Q: The target is a DUF4326 domain-containing protein from Cyanophyceae.

Target sequence: MIKVSNGYIVGWDAGHYIGRAGKGKKGSALANPFKLADTSNSEERDRVIAKYRRWLWQKIQEKDAAVMAELFYLKEQAIANELNLLCFCKQPTREVACHGDVIKSCLEWMIK

Starting nanobody, numbered sequentially: EVQLVESGGGLVQAGGSLRLSCVASGITLSNDITAWYRQPPGNERDWVATIHRTVTLAADSVKGRFTVSRDNAKNTLYLQMNSLEPEDTATYYCWDYYDDIWGQGTLVTVSS

A: Every structure and binding effect described here is a computational prediction, not a measurement.

Q: The first variant changes the binder's H to K at position 52, T to L at 54 and Y to W at 98. In CDR2, H52 lies against target A69, E70 and Y73 and hydrogen-bonds to E70, while T54 hydrogen-bonds to target E76. In CDR3, Y98 rests on target K26. Should this bind worse than the starting design, our reference?

A: Yes, it is predicted to bind far worse, with no reliable placement on the target. Leucine cannot keep the hydrogen bond to E76, which may contribute, but the three changes cannot be separated.

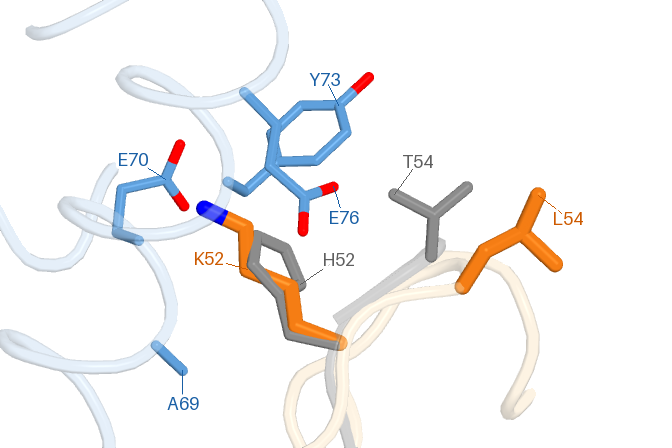
H52K and T54L overlaid on the reference pose near target A69, E70, Y73 and E76, with old side chains gray, new ones orange and target residues blue. In every panel, a dashed line is a polar contact in that particular model; the text follows the consensus of the predictions, so the two can differ.

Q: Next come I to L at position 33, L to M at 57 and Y to F at 98. I33, in CDR1, touches target A66; L57, in CDR2, covers target M68, A69 and F72; Y98 meets K26. Upgrade or downgrade?

A: A large predicted downgrade, and the binding arrangement becomes uncertain. All three swaps are chemically mild, so exact shape may matter here.

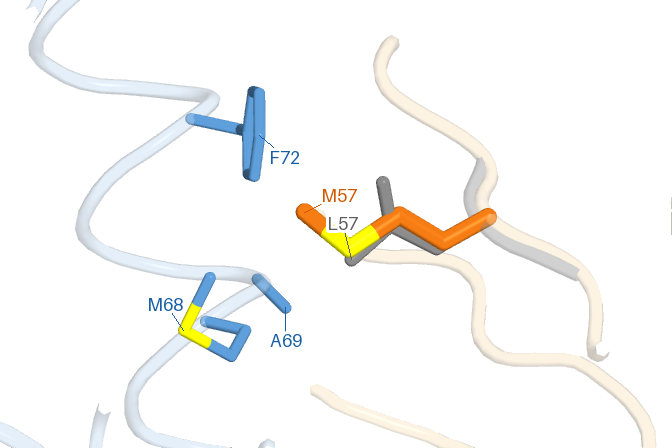
L57M overlaid on the reference pose beside target M68, A69 and F72.

Q: Take I to V at position 33, W to G at 95 and Y to V at 98. I33 and Y98 contact target A66 and K26, while W95, in CDR3, grazes target A65 and A66. Might this be expected to bind more poorly?

A: Yes, much poorer binding is expected, without a dependable pose. Every change removes bulk, which could leave gaps or unsettle the binder's loops.

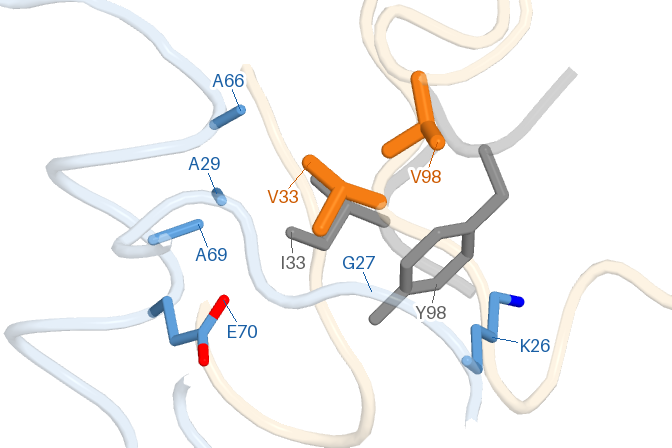
I33V and Y98V with target K26, G27, A29, A66, A69 and E70.

Q: What do S to K at position 30, T to S at 54 and Y to H at 98 do to the strength of the complex? S30, in CDR1, has no lasting target contact, T54 bonds to target E76, and Y98 leans on target K26.

A: They are predicted to strengthen it, and this variant becomes the reference. K30 makes no lasting contact, S54 keeps the hydrogen bond, and H98 lightly brushes target K26 and G27. The binder's D32 also gains a salt bridge to K26. Perhaps the smaller ring lets those charges meet, but no single change can be credited.

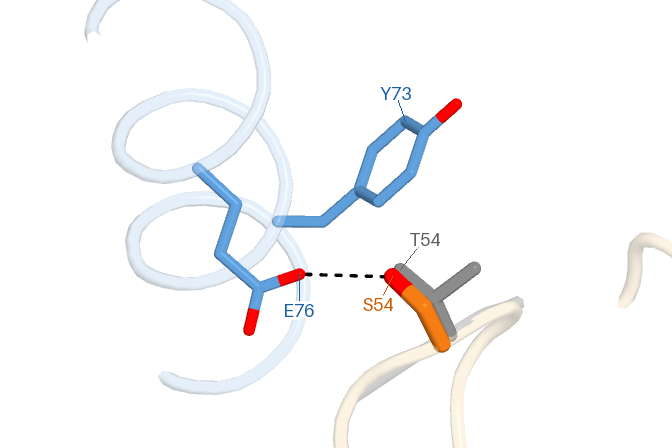
T54S near target Y73 and E76.

Q: Do D to F at position 32, I to L at 33 and Y to L at 97 make a better binder? D32 pairs with target K26, I33 touches A66, and Y97, in CDR3, sits against target A29 and A66.

A: No, a far worse one is predicted, with no trustworthy pose. Losing both the charge at 32 and the ring at 97 could be responsible, though the change at 33 may contribute too.

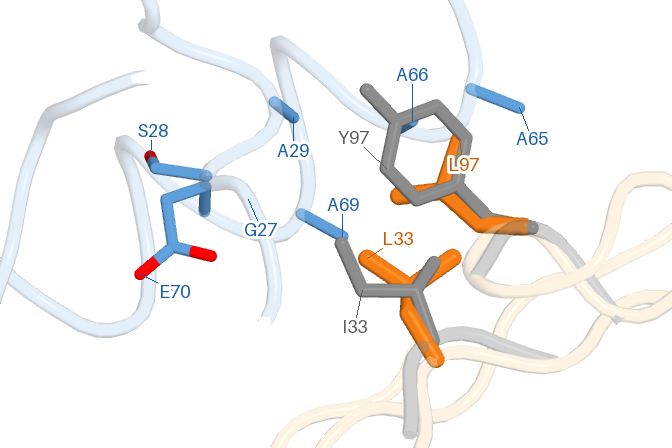
Y97L and I33L overlaid on the reference pose near target A29, A66, A69 and E70.

Q: Should A to Y at position 58 bind worse than the reference? This CDR2 alanine has no steady contact with the target.

A: No, the prediction is about the same, so the reference stays. Y58 finds no partner either. The binder's H52 loses its packing and hydrogen bond with target E70, suggesting that this contact is dispensable.

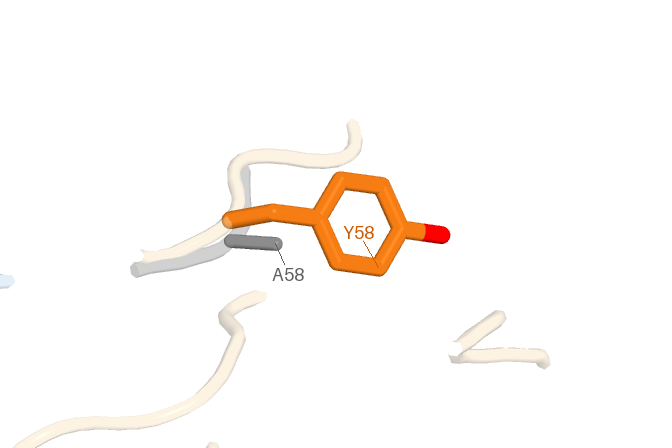
A58Y, with no target residue close enough to draw.

Q: Is D to E at position 99 an upgrade or a downgrade? D99 lies in CDR3, without a persistent target contact.

A: Neither; it is a predicted sideways move and is not kept. E99 carries the same charge and also stays off the target, which probably explains the indifference.

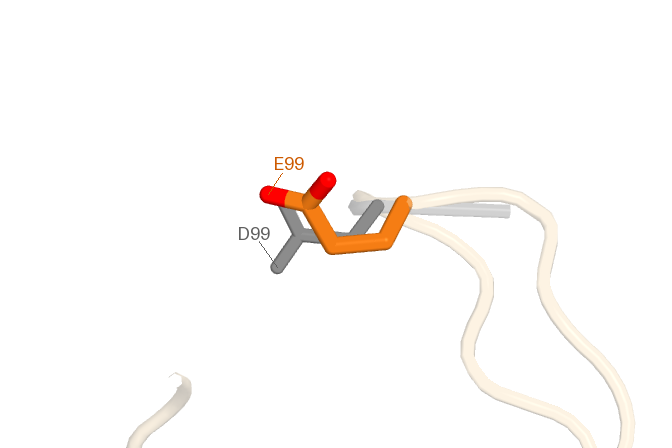
D99E, with no target residue near enough to show.

Q: Consider D to Y at position 32, I to S at 33 and Y to H at 97. These residues supply the salt bridge to target K26 and packing on target A66 and A29. Might binding be poorer?

A: Yes, it is expected to be far poorer, and the binder cannot be placed with confidence. The salt bridge becomes impossible and smaller, polar side chains face the alanines, all plausible costs.

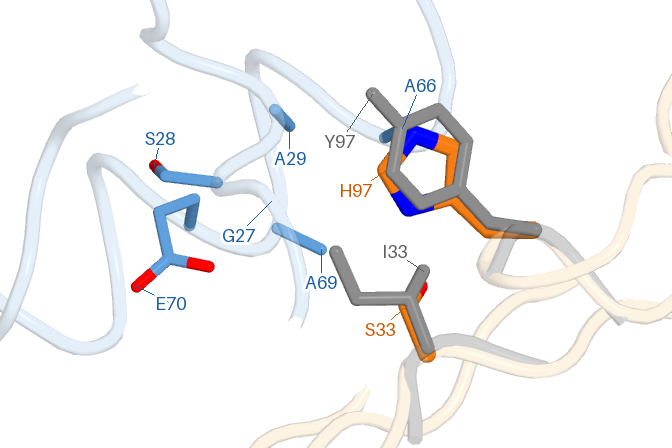
Y97H and I33S overlaid on the reference pose near target A29, A66, A69 and E70.

Q: What does Y to E at position 97, on its own, do to the complex? The tyrosine lies against target A29 and A66.

A: It weakens it greatly in the prediction, leaving no convincing pose. Alanines offer a carboxylate no compensating partner, so this spot likely needs a largely nonpolar surface such as a ring.

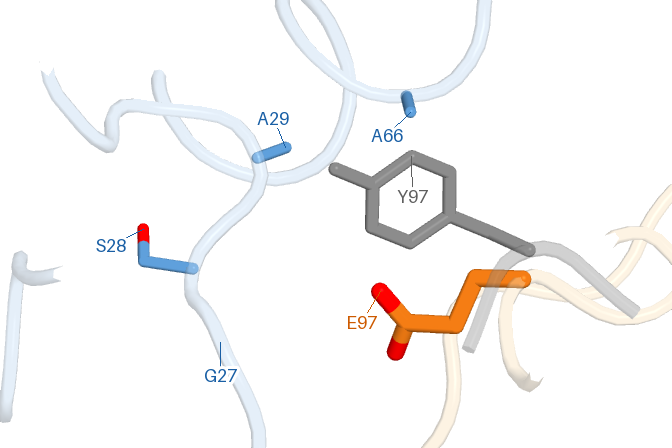
Y97E overlaid on the reference pose beside target G27, S28, A29 and A66.

Q: Do T to D at position 50, R to G at 53 and L to K at 57 improve the binder? All are in CDR2: T50 skims target A65 and A69, R53 rests on Y73, and L57 covers M68, A69 and F72.

A: No, predicted binding is much worse, and the pose is unresolved. Two charges are introduced opposite a hydrophobic helix face and the side chain on Y73 disappears; any of these could hurt.

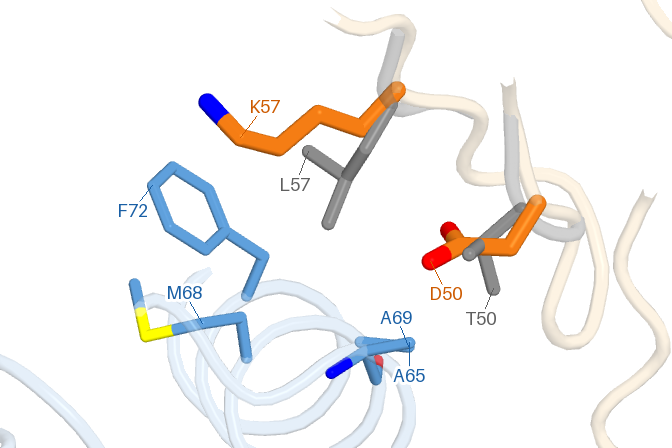
L57K and T50D overlaid on the reference pose near target A65, M68, A69 and F72.

Q: Should L to I at position 57 bind worse than the reference? The leucine touches target M68, A69 and F72.

A: Yes, it is predicted to bind worse. I57 keeps M68 and F72 but loses A69, and the binder's H52 drops its hydrogen bond to E70. The two side chains are equal in size, so branching nearer the backbone probably fits this patch less well.

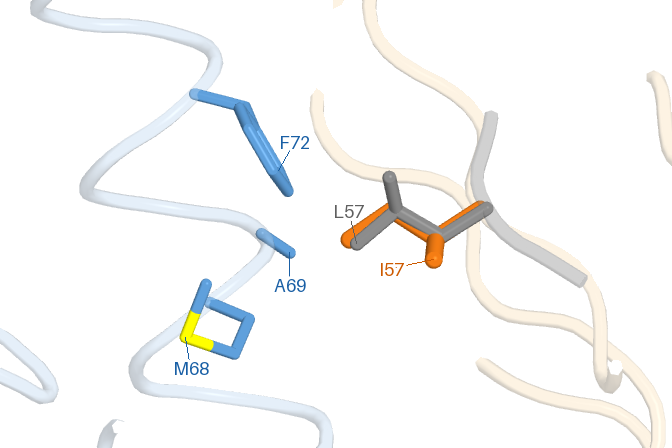
L57I against target M68, A69 and F72.

Q: Is T to L at position 50 an upgrade or a downgrade? The threonine makes only glancing contact with target A65 and A69.

A: A large downgrade is predicted, with no settled binding position. There may be too little room for leucine between the binder and the target helix, so a light contact need not mean spare space.

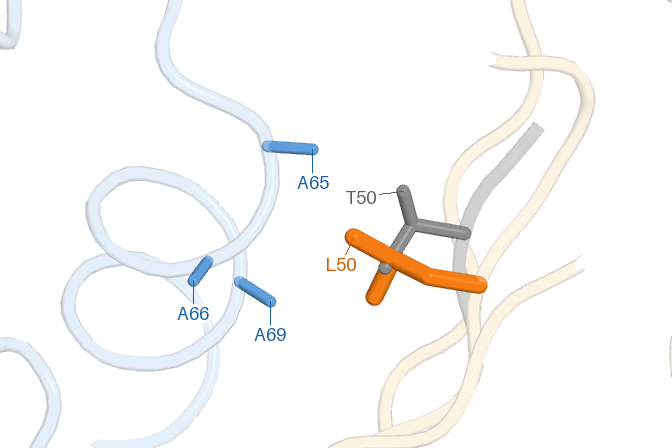
T50L near target A65, A66 and A69.

Q: Now D to E at position 32, T to P at 50 and Y to F at 97. D32 pairs with target K26, T50 grazes A65 and A69, and Y97 meets A29 and A66. Might this bind more poorly?

A: Yes, far poorer binding is expected. E32 keeps the salt bridge, P50 presses on A65, and F97 adds target S28 to the tyrosine's contacts. Binder I33 reaches target E70, while binder W47 and D60 engage target K63. However, the hydrogen bonds from H52 to E70 and S54 to E76 vanish, as does L57's contact with A69. Proline may distort CDR2, and the new contacts apparently do not compensate.

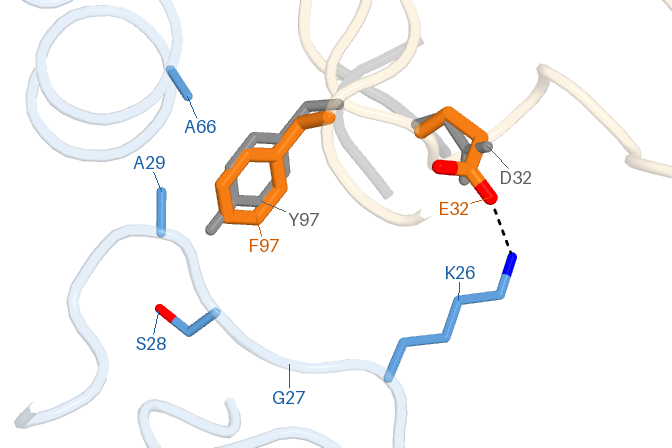
Y97F and D32E with target K26, G27, S28, A29 and A66.

Q: What does R to A at position 53 do to the strength of the complex? The arginine lies against target Y73.

A: It weakens it sharply, according to the prediction. A53 still touches Y73, and the binder's H52 loses its hydrogen bond to E70. A methyl group likely cannot replace arginine's long chain and flat, charged tip, which suit an aromatic neighbor.

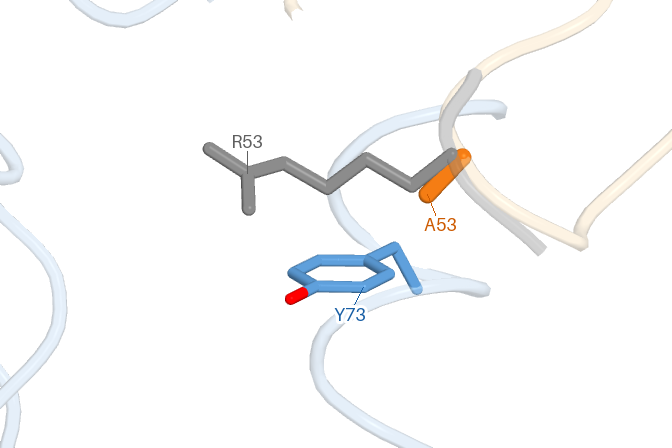
R53A beside target Y73.

Q: Do R to S at position 53, L to P at 57 and Y to P at 97 make a better binder? The old residues contact target Y73, the patch of M68, A69 and F72, and the pair A29 and A66, respectively.

A: No, the prediction is far worse, with no credible pose. Three contacting side chains shrink at once, and the prolines may also strain the backbone.

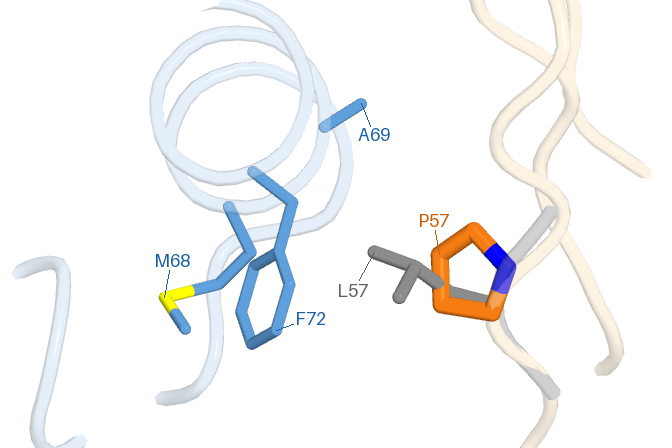
L57P overlaid on the reference pose near target M68, A69 and F72.

Q: Should Y to W at position 97 bind worse than the reference? Y97 is the ring against target A29 and A66.

A: Yes, worse binding is predicted. W97 keeps both contacts and adds target S28, while the binder's H52 loses its bond to E70. The contacts do not clearly explain the decline, though the larger ring may nudge the binder out of position.

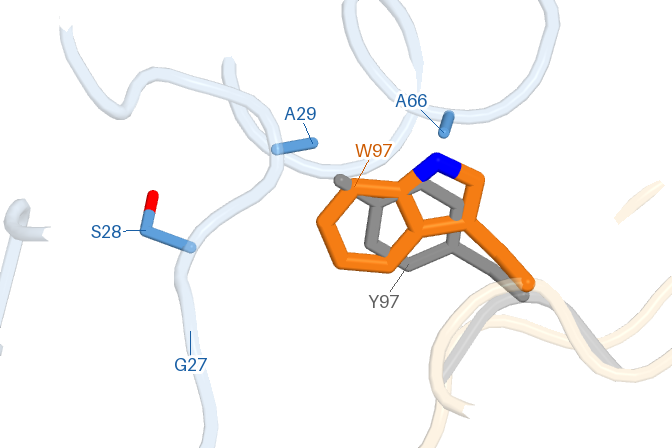
Y97W with target G27, S28, A29 and A66.

Q: Is H to Y at position 52 an upgrade or a downgrade? The histidine touches target A69, E70 and Y73 and hydrogen-bonds to E70.

A: A predicted upgrade, and it becomes the reference. Y52 touches the same three residues without the hydrogen bond, and the binder's V55 loses contact with target E76. The broader ring probably covers this part of the helix better, which seems to matter more than the bond.

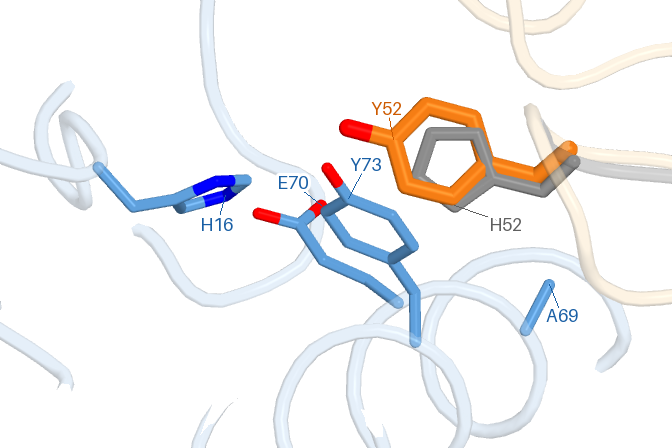
H52Y among target H16, A69, E70 and Y73.

Q: Might Y to F at position 97, alone, be expected to bind more poorly? The tyrosine still contacts target A29 and A66.

A: No, predicted binding is similar, so the reference stands. F97 retains both contacts and adds target S28. The ring appears to matter more than its hydroxyl, which suggests that the earlier drop with E32, P50 and F97 came from the other two changes.

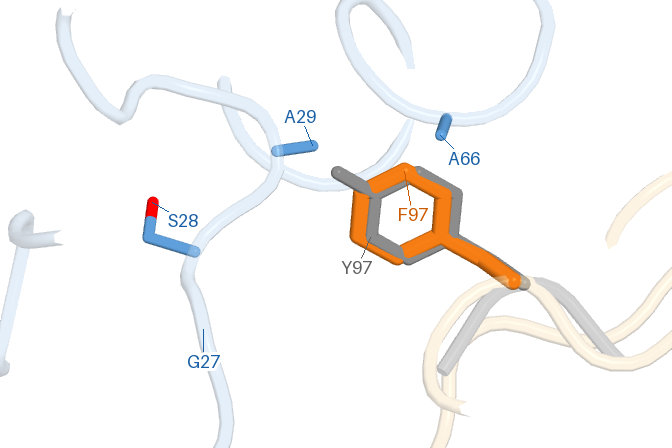
Y97F beside target G27, S28, A29 and A66.

Q: Which design is best overall?

A: The one with S to K at position 30, H to Y at 52, T to S at 54 and Y to H at 98. It is predicted to bind far better than the start, with a confidently modelled interface.

Its sequence: EVQLVESGGGLVQAGGSLRLSCVASGITLKNDITAWYRQPPGNERDWVATIYRSVTLAADSVKGRFTVSRDNAKNTLYLQMNSLEPEDTATYYCWDYHDDIWGQGTLVTVSS

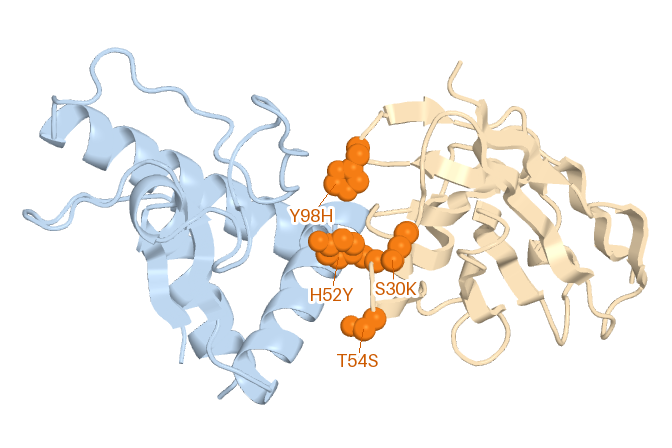
The final complex, with the target pale blue, the binder pale orange and side chains that differ from the start as orange spheres.

Q: What does this target want from a binder?

A: The predictions favor closely fitted packing along its helix. In CDR2, that means tyrosine at 52 over target A69, E70 and Y73, arginine at 53 on Y73, and leucine at 57 on M68, A69 and F72. Binder V55 adds contact with F72 and Y73, I33 with A66, and framework W47 with A65. Position 97 favors tyrosine or phenylalanine against target A29 and A66.

Polar contacts complete the modelled interface, though none is tested alone: binder S54 hydrogen-bonds to target E76, D32 pairs with K26, and H98 rests on K26 while bonding to the backbone of G27.

The predictions argue against leucine at 50, alanine at 53, isoleucine at 57, and glutamate or tryptophan at 97. Every variant altering I33 or adding proline also fares badly, though always alongside other changes. The changes tried at 58 and 99, off the interface, bring no predicted gain.